The target is a sigma factor-like helix-turn-helix DNA-binding protein from Flavobacteriaceae.

Target sequence: MKTYSYDVPQDIFIRYQKAFEQVLDARHYEILRLRVEDGLGFSEIAKLYGLSTEYIRQCAELTFETLEQTGYVGKRVISK

Starting minibinder: SEEEREISRSLADIRSKIDKAKAEKDLKKKRKMLEELKKEVERVGEEIKEADLDPDVRDRKLRKAKLHEIQVLILLQDVDEELEEEEENN

The predicted pose of the binder on its target:
């Protein structure tokens, strides 16, 4: 079975950063920034905030879902 | 509940208007449509927060409203960039 990435590409995140910053609460926005711009793993971010890794993943998935609905991203097969 | 149905109709109306705005080719008209949509989605978001809804229902409606709001802001940014590019080419 193919494994899919639900991450927002860095260039897309940077381009529309103001939209995400205006709508998302500060914690959700910073989680995205750490993931996309700083390249931190979900477990690393979870440790920083004292949250579950699954919660961090869900934050990323909401943002990806939004961009997918606008047609700016699609699911990506994760390379092995 | 009737509040939930009214909110769902408002969100569906916003979705339809976003689709119409995406199809608009006149950049100044498109921008105006999107600015009005921004105000409308913000207003509906506040209505969802104040409505007498089960927490799960409120969360789902707020998530949909946030998705619409982000879509509108992304489209507005694109329109503003296109308008700026037209000025630079003249």
């Amino acid at each position: 079975m193919k494994t899919y990435s639900y991450d927002v590409p860095q260039d897309i995140f940077i381009r529309y950063q103001k939209a995400f910053e205006q709508v998302l609460d500060a914690r959700h926005y910073e989680i995205l920034r750490l993931r996309v711009e700083d390249g931190l793993g979900f477990s690393e971010i979870a440790k920083l905030y004292g949250l579950s890794t699954e919660y961090i993943r869900q934050c990323a998935e909401l943002t990806f879902e939004t961009l997918e609905q606008t047609g700016y991203v699609g699911k990506r097969v994760i390379s092995k | 509940s009737e509040e939930e149905r009214e909110i769902s109709r408002s969100l569906a109306d916003i979705r339809s208007k976003i689709d119409k705005a995406k199809a608009e080719k006149d950049l100044k008209k498109k921008r105006k449509m999107l600015e009005e949509l921004k105000k409308e989605v913000e207003r509906v978001g506040e209505e969802i927060k104040e409505a007498d809804l089960d927490p799960d229902v409120r969360d789902r409606k707020l998530r949909k409203a946030k998705l619409h709001e982000i879509q509108v802001l992304i489209l507005l940014q694109d329109v503003d960039e296109e308008l700026e590019e037209e000025e630079e080419n003249n």

All structures and binding outcomes here are computed predictions, and none has been measured in an assay.

The first candidate edits the binder's Gln77 to Gly and Asp78 to Ala, and the predicted verdict is a large impairment. In the starting design, both residues lie on helix 3 against the target's Tyr16. Gln77 hydrogen-bonds to the backbone of target Arg15, while Asp78 forms a salt bridge with that arginine and hydrogen-bonds to target Tyr16 and Tyr72. Gly and Ala cannot supply these side-chain bonds, and the model finds no reliable binding arrangement. The starting design remains the incumbent, the best so far.

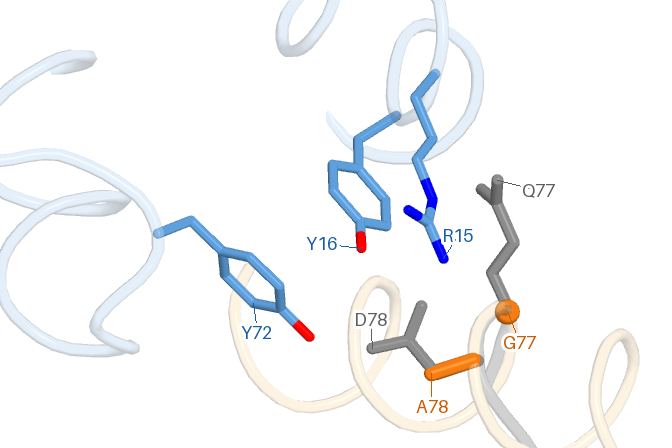
Gln77 to Gly and Asp78 to Ala, overlaid on the earlier pose near target Arg15, Tyr16 and Tyr72, with old side chains gray, new ones orange and target residues blue. The close-ups each come from a single predicted structure, whose polar contacts are dashed; the text goes by what most predictions agree on, which may be fewer bonds.

Given Leu73 to Gly, the model expects greatly diminished binding. The leucine rests against target Ala19 and Gln22, and without it the binder cannot be placed with confidence. Glycine removes that nonpolar surface and also favors helices poorly, so either effect could contribute.

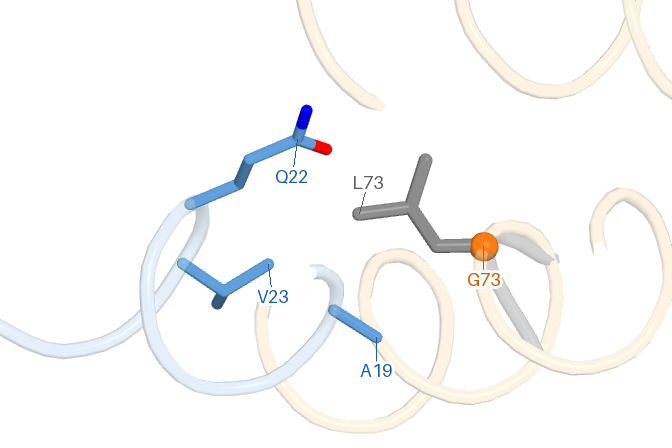
Leu73 to Gly, overlaid on the earlier pose beside target Ala19, Gln22 and Val23.

Relative to the incumbent, Leu67 to Val with Leu73 to Asp makes the predicted interaction much weaker. Leu67 had been touching target Thr66, and again no dependable pose emerges. A carboxylate is a plausible misfit against target Ala19, where leucine offered hydrocarbon, but the valine may share the blame.

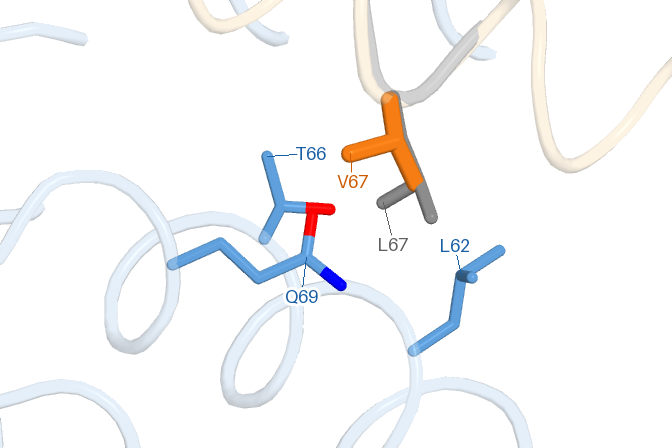
Leu67 to Val, overlaid on the earlier pose near target Leu62, Thr66 and Gln69.

The Ile70 to Phe candidate is predicted to roughly preserve affinity. Isoleucine contacts target Phe20, Val23 and Thr66. The ring keeps Phe20 and Val23, gives up Thr66, and reaches target Ala19, Leu67 and Thr70, while the binder's Asp78 loses its hydrogen bond to Tyr72. This largely hydrophobic patch seems to accept an aromatic without rewarding it, so Ile70 stays.

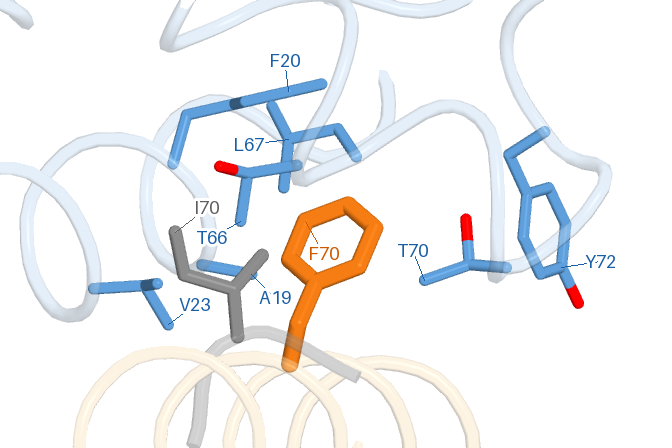
Ile70 to Phe among target Ala19, Phe20, Val23, Thr66, Leu67 and Thr70.

If the binder's Leu67 is changed to Ala, the predicted verdict is a large improvement. Alanine still meets target Thr66 and now touches target Gln69 too, although the bond from binder Asp78 to Tyr72 disappears. A small, helix-friendly side chain may let helix 3 settle more comfortably against the target. This candidate becomes the incumbent.

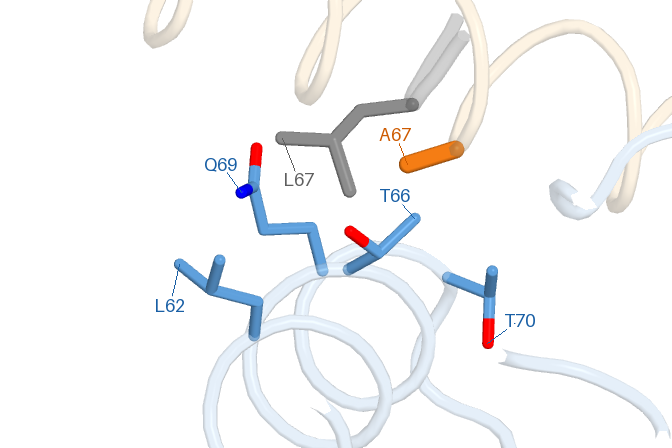
Leu67 to Ala beside target Leu62, Thr66, Gln69 and Thr70.

With Arg63 to Lys and Ile74 to Val, the model expects diminished binding. Lys63 trades arginine's contact with target Leu62 for contacts with target Glu65, Thr66 and Gln69, including a salt bridge to Glu65. Val74 still lies against target Tyr16 and Tyr72. The contacts don't explain the decline, though the smaller valine might cover the tyrosines less well. Neither edit is kept.

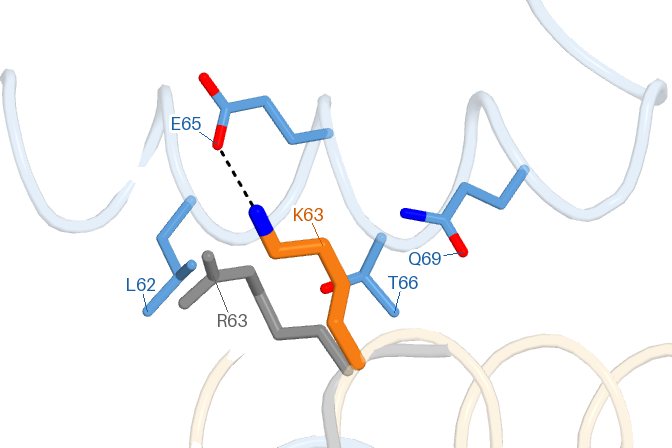
Arg63 to Lys near target Leu62, Glu65, Thr66 and Gln69.

Compared with the incumbent, Gln71 to Thr weakens the predicted interaction. Glutamine here only grazes target Thr70 and Tyr72, whereas threonine sits firmly against Thr70. Elsewhere, binder Lys22 gains a hydrogen bond to the backbone of target Gln69, Ile74 reaches Thr70, and Asp78 recovers its bond to Tyr72. However, binder Ala67 loses Gln69 and Ile70 loses Thr70. That rearranged packing may cost more than the new bonds return, and the edit is dropped.

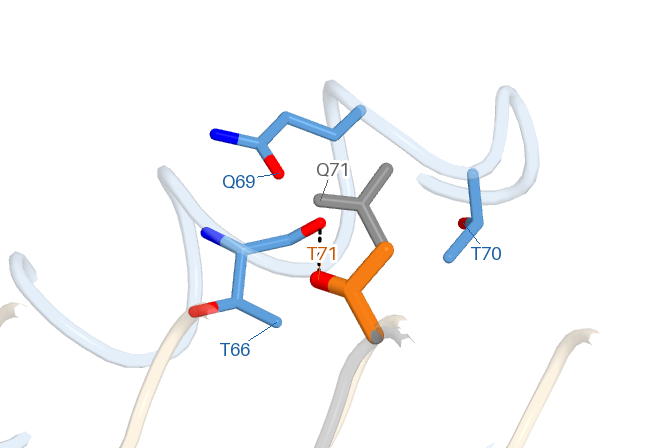
Gln71 to Thr near target Thr66, Gln69 and Thr70, with the old binder overlaid on the new pose.

Gln77 to Asp with Asp78 to Gln is classed as strongly affinity-lowering in the prediction. Asp77 makes no lasting target contact, and Gln78 only brushes target Arg15, Tyr16 and Tyr72. The swap preserves net charge yet loses the pair's salt bridge and hydrogen bonds, which suggests that the exact placement of the acid and the amide matters.

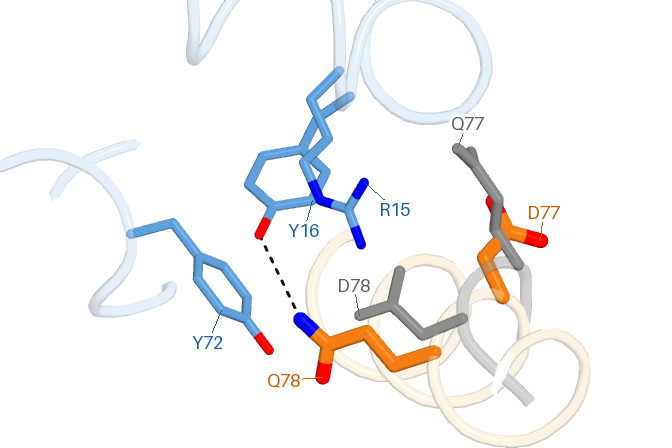
Gln77 to Asp and Asp78 to Gln beside target Arg15, Tyr16 and Tyr72.

If Ala67 to Thr is introduced, the computed verdict is an impairment. Threonine keeps target Thr66 but loses Gln69, and binder Ile70 shifts from target Thr70 to Thr66. New hydrogen bonds, from the binder's own Arg15 to target Gln69 and from Asp78 to Tyr72, do not make up the difference. Since alanine outperforms both leucine and threonine, the position appears to prefer very little bulk.

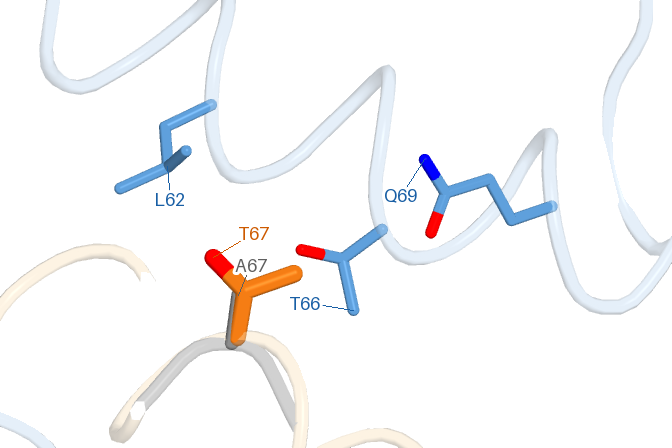
Ala67 to Thr near target Leu62, Thr66 and Gln69, with the old binder overlaid on the new pose.

Given Glu69 to Pro and Gln77 to Asn in the binder, expected binding is greatly diminished. Proline retains glutamate's contact with target Val23, but it lacks the backbone NH that a helix needs. Asparagine, a methylene shorter than glutamine, no longer holds the target's Arg15 backbone or Tyr16. Helix strain and lost reach are both plausible causes.

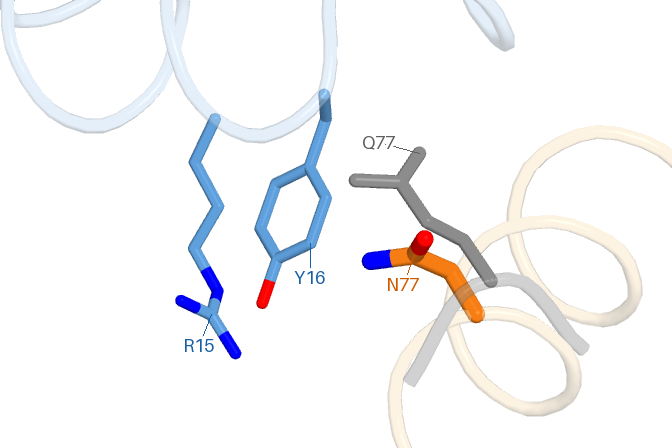
Gln77 to Asn beside target Arg15 and Tyr16.

Relative to the incumbent, Glu2 to Met with Lys64 to Arg strengthens the predicted interaction. Position 2, on helix 1, has no persistent target contact in either form, and position 64 only skims target Gln69 as lysine or arginine. The contacts offer no explanation for the gain. Both edits go into the new incumbent.

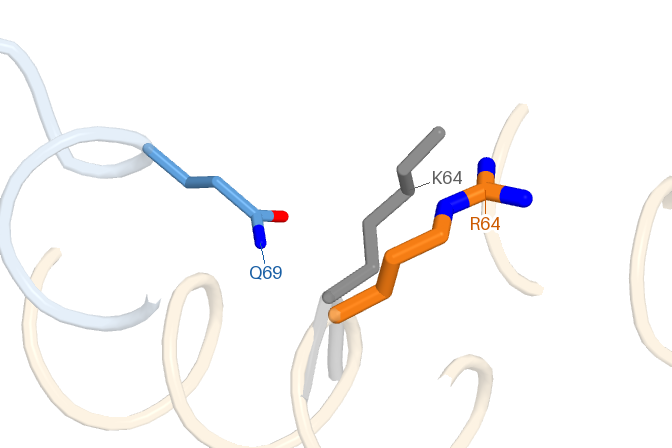
Lys64 to Arg near target Gln69.

The candidate with Arg63 to Gln and Gln71 to Thr is predicted to be affinity-enhancing. Where arginine simply leaned on target Leu62, glutamine hydrogen-bonds to that residue's backbone and to target Thr66 and Gln69, and also lies against Thr66. An amide can both donate and accept hydrogen bonds, which suits this polar patch. Thr71 makes only glancing contact with target Thr70. Because Gln71 to Thr hurt on an earlier incumbent, Gln63 is the likelier source of the gain, but it is not tested alone. Both edits are carried forward.

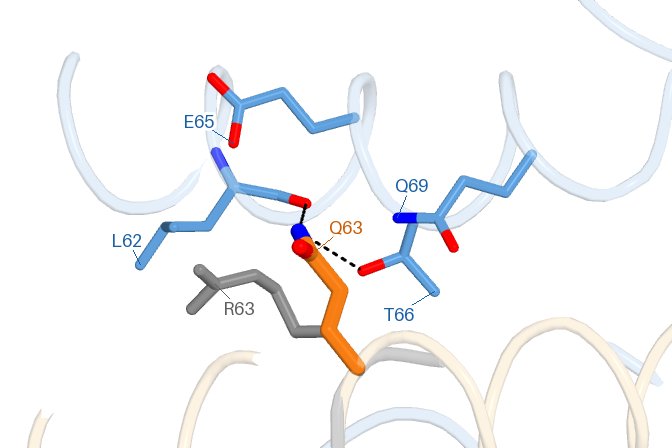
Arg63 to Gln among target Leu62, Glu65, Thr66 and Gln69.

If Ile74 is replaced with Lys, the predicted verdict is a large impairment. Lysine still lies against target Tyr16 and Tyr72, but binder Ile70 loses a contact it has by now with target Leu24. A flexible, charged side chain probably fits this aromatic surface less well than compact, nonpolar isoleucine does.

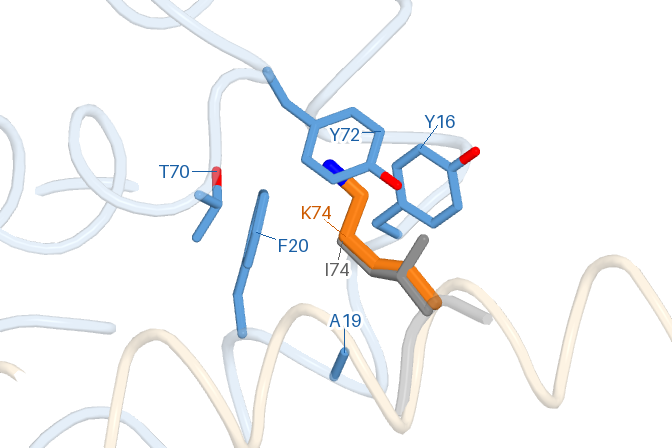
Ile74 to Lys among target Tyr16, Ala19, Phe20, Thr70 and Tyr72.

With Lys38 to Asn and Ile74 to Arg, the model expects far poorer binding. On helix 2, position 38 gives up a faint contact with target Gln22. Arg74 keeps both target tyrosines, but the binder shifts and Ile70 again loses target Leu24. The resemblance to the lysine result points to position 74, although a contribution from Asn38 cannot be excluded.

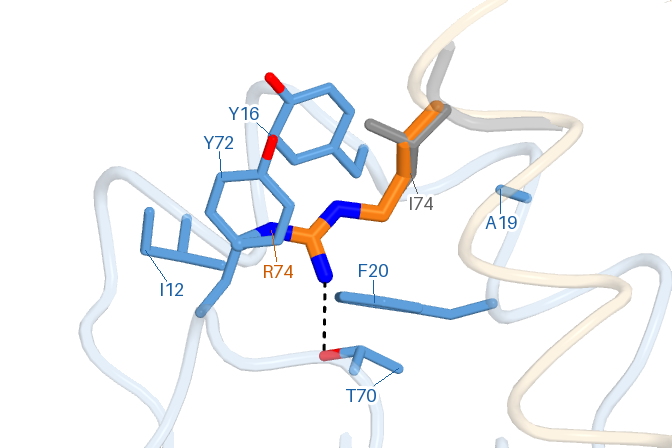
Ile74 to Arg near target Ile12, Tyr16, Phe20 and Tyr72.

Against the incumbent, Asp78 to Gly with Glu81 to Gln makes the predicted interaction much weaker. Both acids had formed salt bridges with target Arg15. Now Gly78 just grazes target Tyr72, and Gln81 has no stable partner. The binder moves, and its Gln63 lets go of target Thr66 and Gln69. Binder Lys22 and Thr71 gain hydrogen bonds to the target backbone and Ile74 reaches target Phe20, but these apparently cannot replace what is lost.

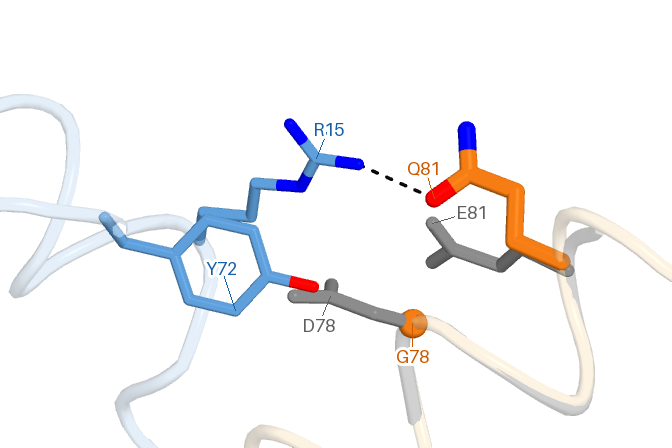
Asp78 to Gly and Glu81 to Gln near target Arg15 and Tyr72, with the old binder overlaid on the new pose.

Gln77 to Leu with Asp78 to Tyr comes out as strongly affinity-lowering in the model, which yields no trustworthy pose. Leucine cannot make glutamine's hydrogen bond to the target's Arg15 backbone, and tyrosine has no charge to pair with the arginine. Extra hydrophobic bulk near target Tyr16 seems a poor substitute for these polar interactions.

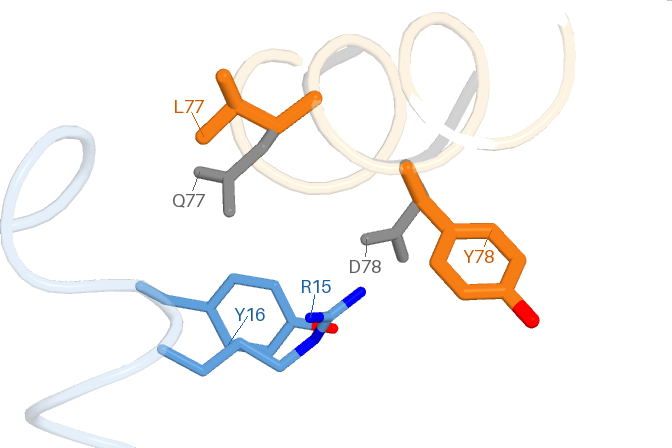
Gln77 to Leu and Asp78 to Tyr, overlaid on the earlier pose beside target Arg15 and Tyr16.

If Lys38 to Gln and Leu75 to Ile are introduced, the predicted verdict is essentially no change. Before and after, position 38 is only in marginal contact with target Gln22, as is position 75 with target Tyr72. Binder Ile70 picks up target Leu67 without evident benefit. Mild edits at the rim seem to be tolerated, and the incumbent stands.

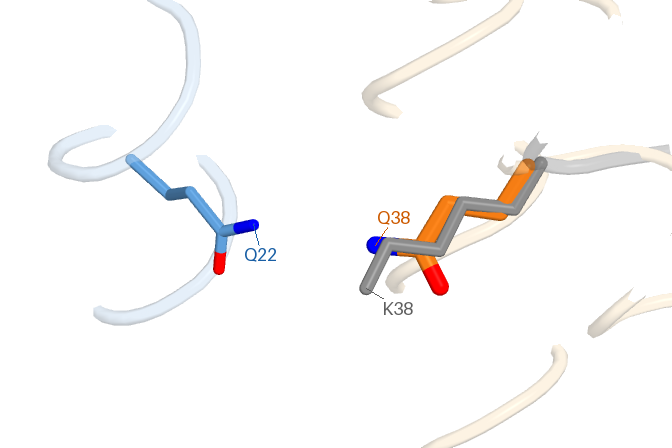
Lys38 to Gln near target Gln22.

Given Ile70 to Met and Glu81 to Asp, the model expects greatly diminished binding. Methionine keeps isoleucine's contacts with target Phe20, Val23, Leu24 and Thr70 and adds target Leu67. The shorter Asp81 hardly reaches target Arg15, so that salt bridge goes, and binder Gln63 loses its hydrogen bond to target Gln69. The lost bridge is a reasonable suspect, but methionine's flexibility could also cost something. Neither edit is kept.

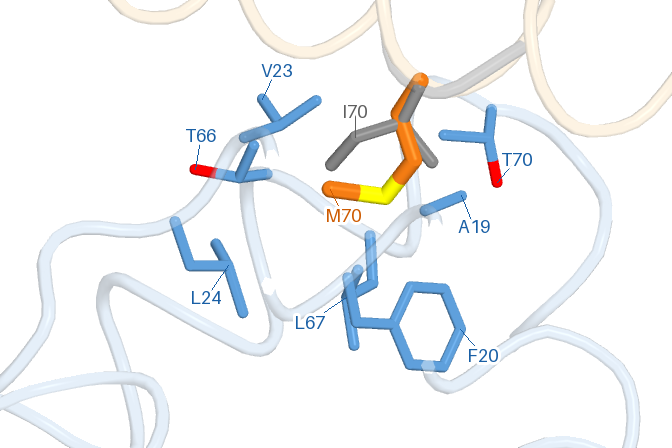
Ile70 to Met among target Phe20, Val23, Leu24, Leu67 and Thr70.

The best design overall carries Glu2 to Met, Arg63 to Gln, Lys64 to Arg, Leu67 to Ala and Gln71 to Thr. It is predicted to bind far better than the start, with a confidently modelled interface.

Final sequence: SMEEREISRSLADIRSKIDKAKAEKDLKKKRKMLEELKKEVERVGEEIKEADLDPDVRDRKLQRAKAHEITVLILLQDVDEELEEEEENN

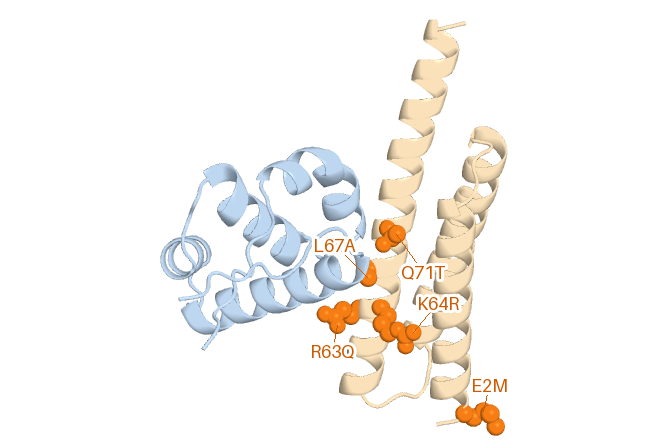
The final complex, with the target pale blue, the binder pale orange and side chains that differ from the start as orange spheres.

For this target, the predictions favor an interface carried by one face of the binder's helix 3. At one end, they favor Gln63 hydrogen-bonding to the target's Leu62 backbone, Thr66 and Gln69, followed by a small Ala67, the clearest single gain. The middle wants nonpolar side chains: Ile70 (or Phe) at target Phe20 and Val23, Leu73 at target Ala19 and Gln22, and Ile74 against target Tyr16 and Tyr72. Binder Lys66 and Glu69 flank this region at target Val23. At the other end, Gln77, Asp78 and Glu81 supply an amide and acids placed to hold target Arg15 and Tyr16, although their roles are tested only through paired edits.

The predictions disfavor leucine or threonine at binder position 67, glycine at 73 and positive charge at 74. They also disfavor shortening, swapping or neutralizing the side chains facing target Arg15, and proline within helix 3 is suspect. Added contacts alone are a poor guide, since several candidates gain a hydrogen bond or salt bridge and are still predicted to bind less well.